The target is the molybdopterin synthase sulfur carrier subunit from Gammaproteobacteria.

Target sequence: MTINVLFFAAFKEQLDCAELQIEAATVQTVADLQSMLIAKGDTWNKVLNTPSLLTAVNHTMVDSEYEIKAGDEVAFFPPVTGG

Starting minibinder sequence: SSLPEQLAARLRERRAEYRREAEGLSREEKQRLFARFTAEDYALYKRFDEEATRRLRARGASEAEIERALEELRRVFEDEFDRFSEEAARIVGQ

In silico complex, binder last:
Amino acid sequence: MTINVLFFAAFKEQLDCAELQIEAATVQTVADLQSMLIAKGDTWNKVLNTPSLLTAVNHTMVDSEYEIKAGDEVAFFPPVTGG
Amino acid sequence: SSLPEQLAARLRERRAEYRREAEGLSREEKQRLFARFTAEDYALYKRFDEEATRRLRARGASEAEIERALEELRRVFEDEFDRFSEEAARIVGQ
């Protein structure tokens, strides 16, 4: 039973990863998911700690306290910074 | 036109709307506008996924056929969002 995690735009390119699956039992919230992904390495740390990154769960933008359930789709988008 | 073509056209229209609404806004306002458009565009894309699934199931399509159709829609969204992100970055930098 998994959570589907998607990365778009610069995040996808920086991570060389558009999609991965996470065991649902290992996370409760978006913040938990972010913390797990940050631990994968330096690039993951940079991407998932990007200030003002955008997070959606099942088509709806959410904050980091949002509770994730098995089967959910979580999408991360970079903010726009200009230049 | 096909659902992927319709999605692409709708997202291109959204990009044009962003350009118009961003005129005269501050950097911070353009960034907030980008976040709002991203949320709305992602929701729009998922409505296309739901419609594609509904149509294909009504025709008795296999799960593999549905999966291929959803993959095509995702590729369209990815391509259009890449273009939107690049253009928005230029606009925010102005």
């Amino acid at each position: 039973m998994t959570i589907n995690v998607l990365f778009f735009a610069a995040f996808k390119e920086q991570l060389d990863c558009a999609e991965l699956q996470i065991e649902a039992a290992t996370v409760q919230t978006v913040a938990d998911l972010q913390s797990m992904l940050i631990a994968k390495g330096d690039t993951w740390n940079k991407v998932l700690n990007t200030p003002s990154l955008l997070t959606a769960v099942n088509h709806t933008m959410v904050d980091s306290e949002y509770e994730i359930k098995a089967g959910d789709e979580v999408a991360f988008f970079p903010p726009v910074t200009g230049g | 036109s096909s659902l992927p073509e319709q999605l692409a056209a709708r997202l291109r229209e959204r990009r044009a709307e962003y350009r118009r609404e961003a005129e005269g806004l501050s950097r911070e306002e353009k960034q907030r506008l980008f976040a709002r458009f991203t949320a709305e565009d992602y929701a729009l894309y998922k409505r296309f996924d739901e419609e594609a699934t509904r149509r294909l199931r009504a025709r008795g399509a296999s799960e593999a056929e549905i999966e291929r159709a959803l993959e095509e829609l995702r590729r369209v969204f990815e391509d259009e969002f890449d273009r939107f992100s690049e253009e928005a970055a230029r606009i925010v930098g102005q």

All structures and binding outcomes described here are computed predictions, and none comes from an experiment.

## Candidate 1: Y42H

Y42H, in the binder's second helix, is predicted to bind much more weakly than the starting design, our first template. Tyr42 lies against target Phe8, Ala56, His59, Ala75 and Phe77 and hydrogen-bonds to Glu73. Histidine bonds to His59 instead and loses Phe8 and Ala75, while binder Lys46 loses its salt bridge to target Glu73. The cost may therefore involve both binder positions.

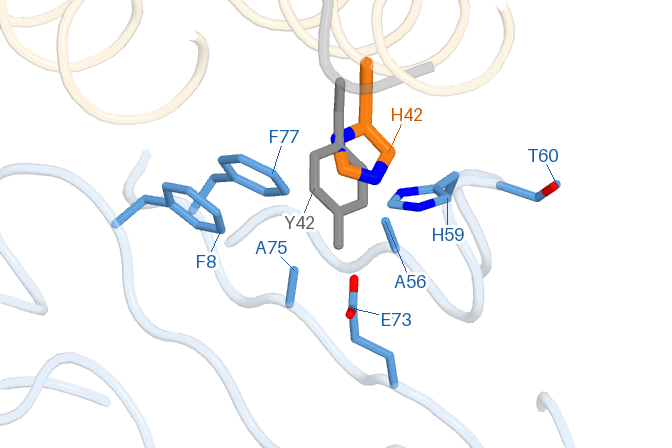
Y42H, with the old side chain gray, the new one orange, and target residues including Phe8, His59 and Glu73 blue. In every panel, a dashed line is a polar contact in that particular model; the discussion ignores those that don't recur across predictions.

## Candidate 2: F34L

With F34L, predicted binding is much weaker. Phe34, on helix 2, spans target Leu54 and Val80, whereas leucine reaches only Val80. Binder Gln31 also loses its hold on Val80, including a backbone hydrogen bond. Leucine is still hydrophobic, so the ring's size and shape probably matter.

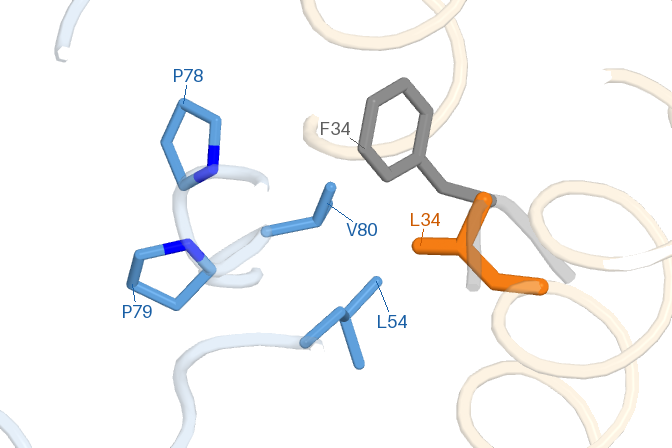
F34L beside target Leu54, Pro79 and Val80.

## Candidate 3: E78S/A89D

The helix 3 pair E78S/A89D is predicted to bind much more tightly and becomes the template. Ser78 keeps the contact with target Phe8 and adds a hydrogen bond to Lys12. Asp89 trades alanine's backbone bond to target Gly83 for bonds to the backbone of Thr81 and Gly82, and rests against Val80 and Gly82. A carboxylate suits exposed backbone amides, but this comparison cannot divide the credit between the mutations.

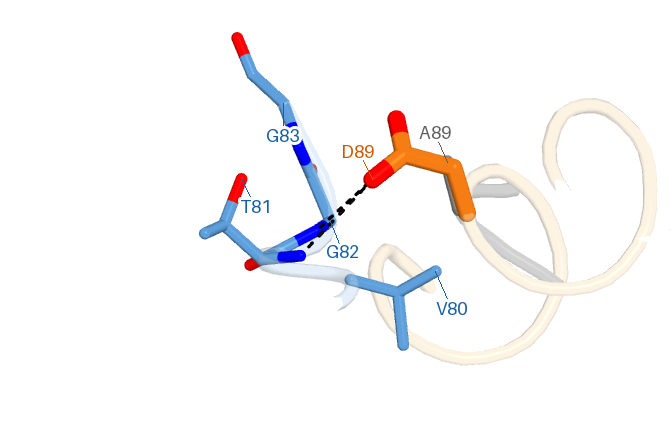
A89D alongside target Val80, Thr81, Gly82 and Gly83.

## Candidate 4: Y42E/F81L

Y42E/F81L is expected to bind far more weakly than the new template. Glu42 hydrogen-bonds to target His59 but gives up tyrosine's contacts with Asn58, Glu73 and Ala75, and the salt bridge from binder Lys46 disappears again. On helix 3, Leu81 retains target Phe8 and Phe77 but loses Ala9. Either mutation, or both, could be responsible.

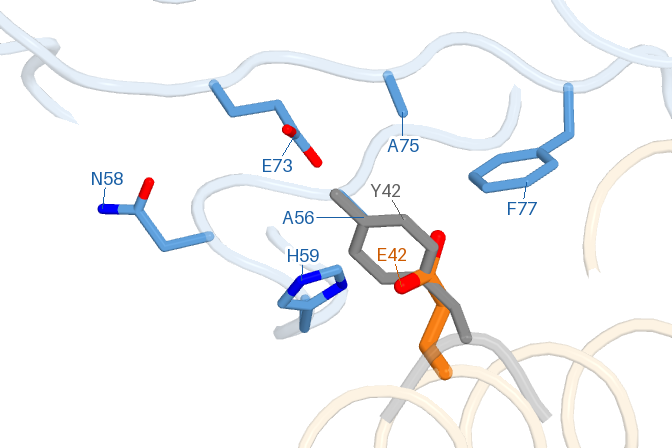
Y42E among target Ala56, His59, Glu73 and Phe77.

## Candidate 5: Y42F/K46M

Predicted binding is essentially unchanged by Y42F/K46M, so the template stays. Both binder positions lose their polar links to target Glu73. Phe42 sits among target Leu6, Phe8, Ala56, Asn58, Ala75 and Phe77, while Met46 still touches His59. Broader nonpolar contact may offset the lost bonds.

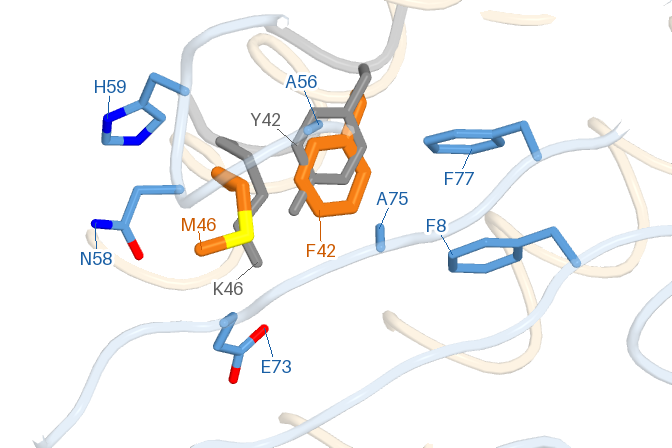
Y42F/K46M near target Phe8, His59, Glu73 and Phe77.

## Candidate 6: S78Y/A88F

Combining S78Y/A88F gives a design predicted to bind much more weakly. In the template, Ser78 meets target Phe8 and Lys12, and Ala88 only grazes target Val80. The mutant cannot be placed reliably on the target, so its contacts are unknown. Crowding by either new ring on helix 3 is one possibility.

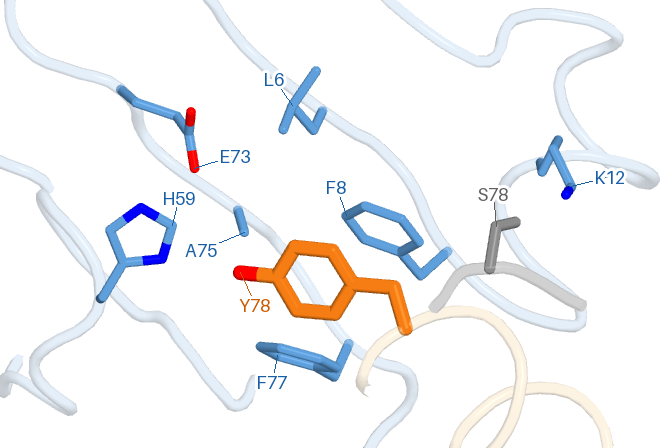
S78Y with target residues including Leu6, Phe8 and Lys12.

## Candidate 7: D89Q

D89Q is predicted to bind about as tightly as the template and is not kept. Glutamine preserves the hydrogen bonds to the backbone of target Thr81 and Gly82, bonds further to Thr81 and loses Val80. A negative charge thus seems unnecessary at binder position 89.

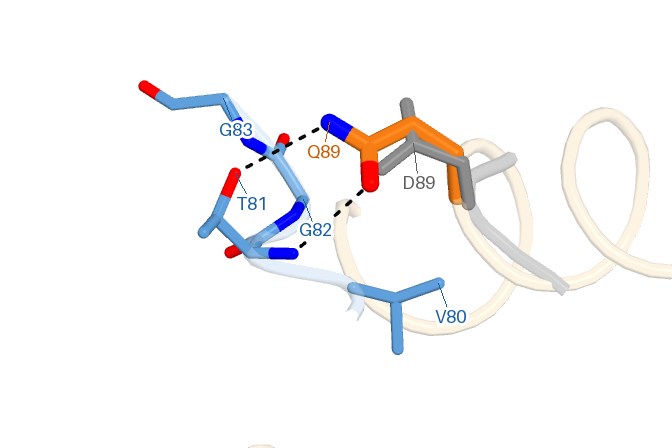
D89Q next to target Thr81 and Gly82.

## Candidate 8: A35L/F77I

For A35L/F77I, the prediction is much weaker binding. Leu35, on helix 2, touches target Leu54 just as alanine does. On helix 3, binder Phe77 meets the rings of target Phe8 and Phe77, but isoleucine scarcely reaches Phe8, and neighboring binder residues lose target Leu6, Ala9 and Met61. Disruption of the aromatic cluster is the likelier cause, although neither mutation is tested alone.

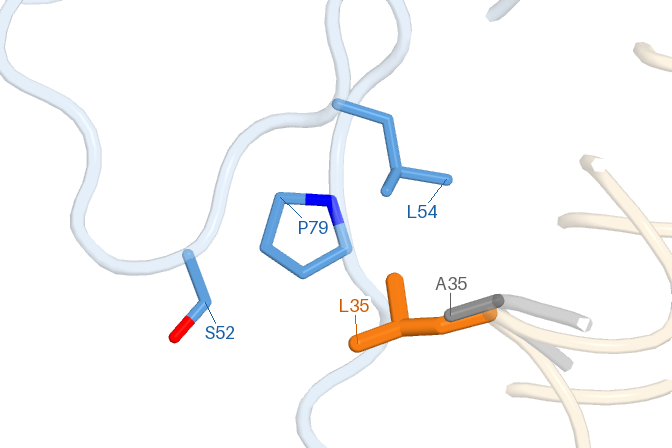
A35L near target Ser52, Leu54 and Pro79.

## Candidate 9: Q31F/S78F

The Q31F/S78F design is modelled as binding far more weakly. Phenylalanine side chains cannot supply the hydrogen bonds from Gln31 to the target's Val80 backbone or from Ser78 to its Lys12. No dependable complex emerges to show new contacts. A large ring at binder position 78 is again suspect, but again comes with another mutation.

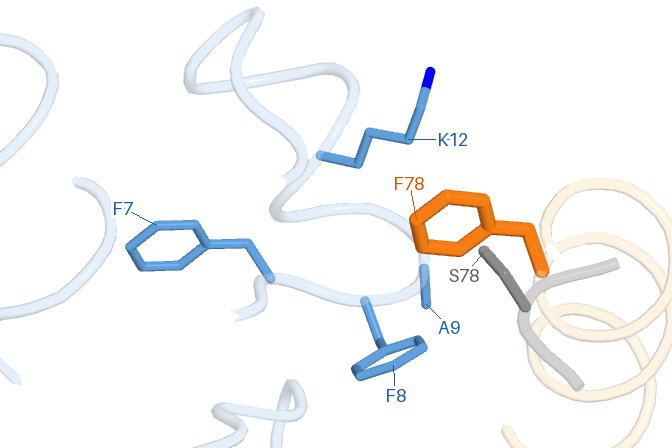
S78F beside target Phe7, Phe8, Ala9 and Lys12.

## Candidate 10: E86R

E86R leaves predicted binding about where it is, and the template stands. Neither glutamate nor arginine makes a lasting target contact from this helix 3 position, which probably explains why even a charge reversal is tolerated.

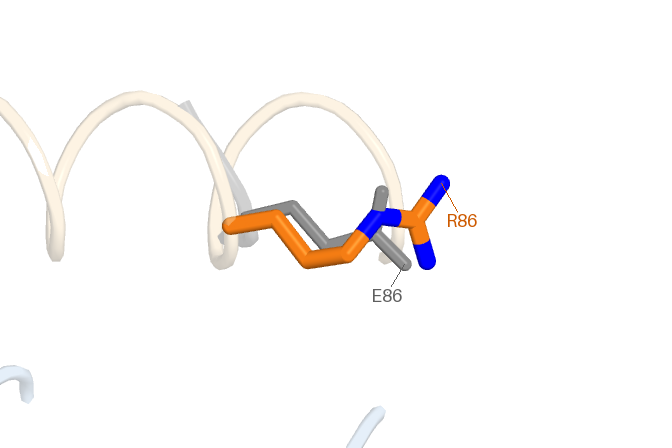
E86R, with no target residue near enough to be drawn.

## Candidate 11: Y42F

On its own, Y42F is predicted to bind much more weakly. Removing the hydroxyl removes hydrogen bonds to target Glu73 and the Asn58 backbone. The ring exchanges target Ala75 for His59 and Met61, and binder Ala35 and Thr38 lose target Leu54. New contacts elsewhere apparently fail to compensate. Since Y42F is tolerated alongside K46M, the needs of position 42 seem to depend on position 46, one helical turn away.

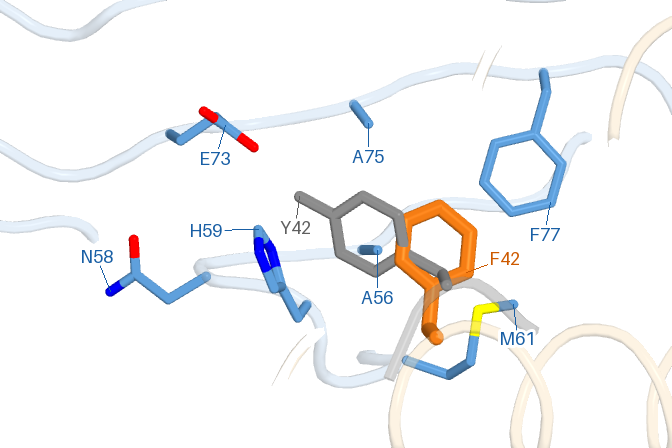
Y42F amid target Asn58, His59, Met61, Glu73 and Ala75.

## Candidate 12: F77I/D89T

F77I/D89T sharply weakens predicted binding. Binder Ile77 again loses target Phe77 and only brushes Phe8. Thr89 touches target Gly82 without aspartate's backbone hydrogen bonds. Either loss could contribute, but a second large drop involving F77I strengthens the case for a ring at that position.

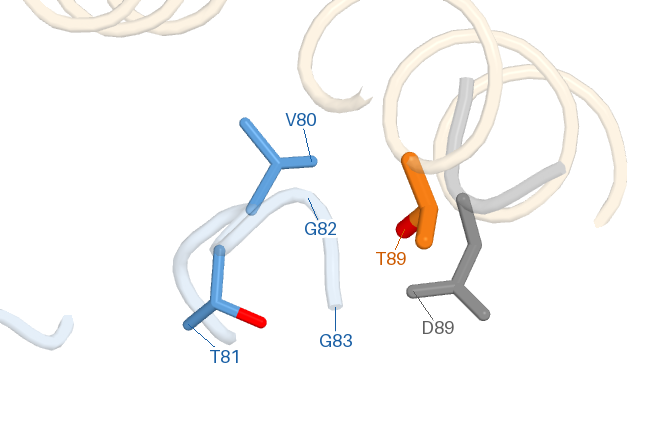
D89T near target Val80, Thr81 and Gly82.

## Candidate 13: F34S/R74N

A binder carrying F34S/R74N is expected to bind much more weakly. Ser34 keeps target Val80 but loses Leu54 and Pro79. On helix 3, the shorter Asn74 gives up arginine's salt bridge to target Glu19 and its contact with Leu6. F34L suggests that losing the ring could be enough, so the share due to R74N is uncertain.

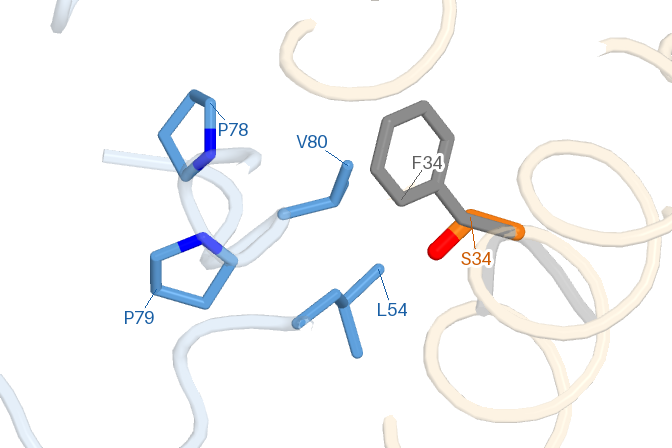
F34S with target Leu54, Pro79 and Val80.

## Candidate 14: K46G

K46G is predicted to bind more tightly and is carried into the template. Glycine gives up the salt bridge to target Glu73 and most contact with His59, while binder Tyr42 and Tyr45 now lean against that histidine. Removing lysine may let these rings settle closer, despite glycine's usual cost in a helix. A residue that forms a salt bridge is not necessarily a net benefit.

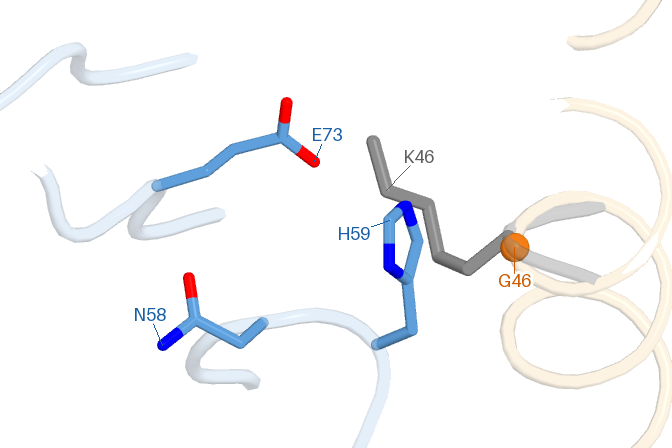
K46G opposite target Asn58, His59 and Glu73.

## Candidate 15: Y42E/G46Q

With Y42E/G46Q, predicted binding roughly matches the template, which is retained. Glu42 loses target Phe8, Ala75 and Glu73 but hydrogen-bonds to His59, which binder Gln46 also contacts. Every large loss involving position 42 has occurred with Lys46 present, which supports a coupling between the sites. The contrast with candidate 4 could also reflect the intact binder Phe81 here.

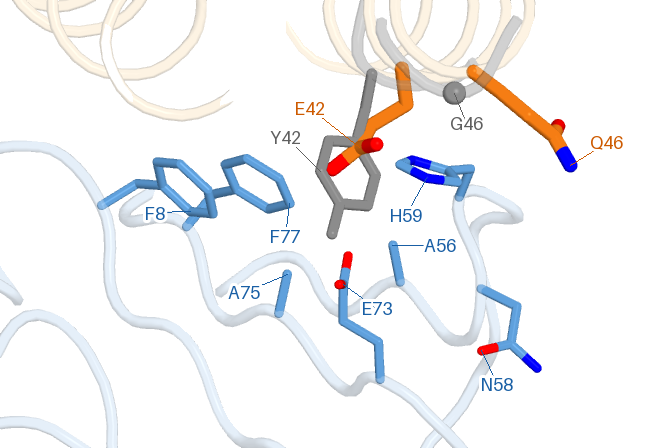
Y42E/G46Q among target Phe8, Ala56, His59 and Glu73.

## Candidate 16: A39M

The helix 2 mutation A39M gives weaker predicted binding. Alanine and methionine both touch target Met61, so the contacts do not explain the difference. There may be little room for a longer side chain.

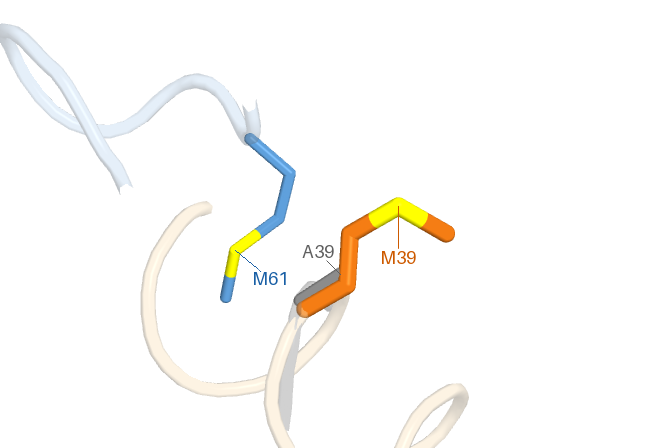
A39M next to target Met61.

## Candidate 17: D89W

D89W makes no appreciable difference to predicted binding and is not adopted. Tryptophan loses the bonds to target Thr81 and Gly82, but lies along Gly82 and Gly83 and forms a backbone-to-backbone hydrogen bond with Gly83. The target's tail appears to accept quite different partners here.

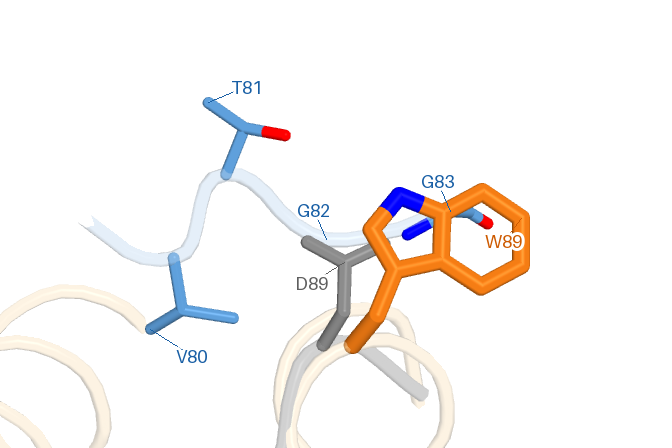
D89W alongside target Thr81, Gly82 and Gly83.

## Candidate 18: V92D

V92D, near the end of helix 3, is predicted to bind more weakly. Aspartate keeps valine's contacts with target Val80 and Gly82 and adds a hydrogen bond to the Gly82 backbone. However, binder Arg27 and Gln31 lose their bonds to the target's tail. A charge beside nonpolar Val80 may shift the tail, costing more than the new bond supplies.

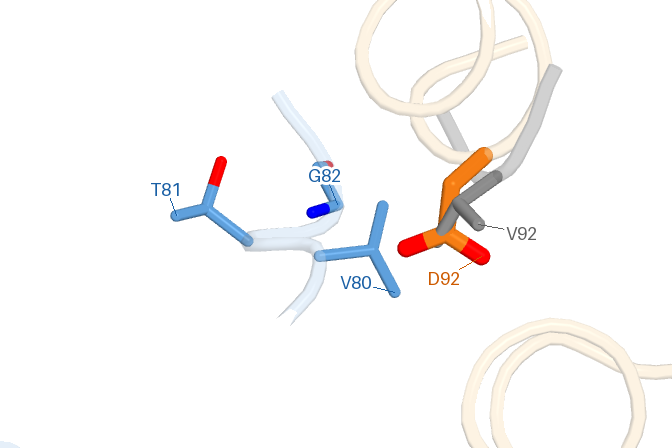
V92D beside target Val80, Thr81 and Gly82.

## Candidate 19: R27L

R27L is expected to bind about as tightly as the template and is not retained. Arg27, on helix 2, hydrogen-bonds to the backbone of target Thr81, while leucine makes no persistent contact. That bond seems to contribute little, perhaps because water can replace it.

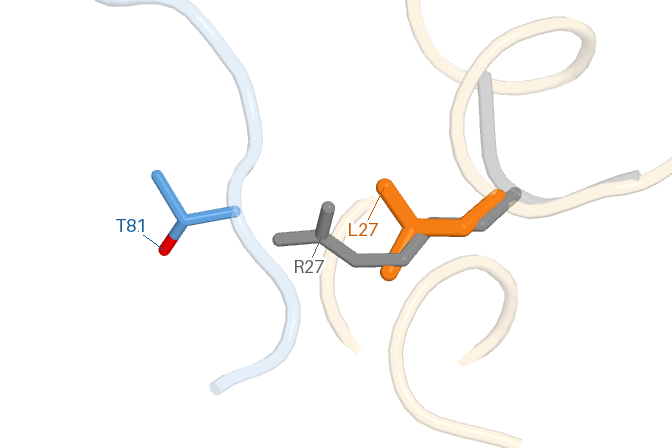
R27L near target Thr81.

## What the target wants from a binder

The best design carries K46G/E78S/A89D and is predicted to bind much more tightly than the starting design.

Final sequence: SSLPEQLAARLRERRAEYRREAEGLSREEKQRLFARFTAEDYALYGRFDEEATRRLRARGASEAEIERALEELRRVFSDEFDRFSEEADRIVGQ

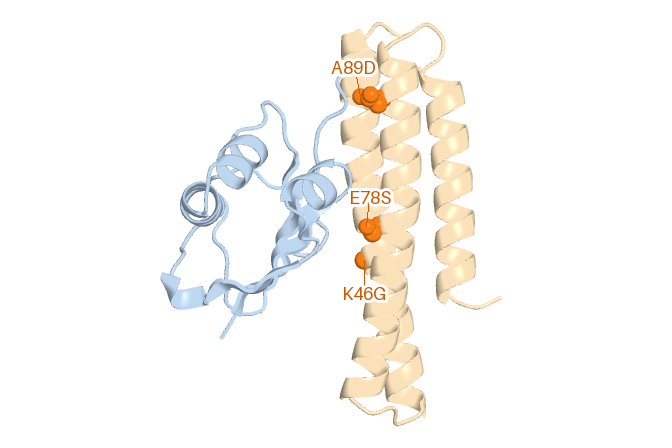
The whole final complex, with the target pale blue, the binder pale orange and side chains that differ from the start as orange spheres.

The predictions favor an aromatic core. Binder Phe34 covers target Pro79 and Val80, and binder Phe77 and Phe81 meet target Phe8 and Phe77. Designs with smaller side chains at these sites fare poorly, although only position 34 is tested alone. Binder Tyr42 suits the patch around target Ala56, His59 and Glu73, and its replacements are tolerated only in designs that also lack Lys46. Glycine is favored over that lysine.

Around the core, the predictions favor alanine over methionine at binder position 39 and a small polar serine at 78, facing target Lys12. Paired mutations caution against rings at 78 and against removing binder Arg74, the partner of target Glu19.

Along the target's tail, nonpolar valine is preferred to aspartate at binder position 92. Position 89 accepts aspartate, glutamine or tryptophan, each able to hydrogen-bond to the tail through its side chain or backbone, while positions 27 and 86 tolerate the substitutions tried.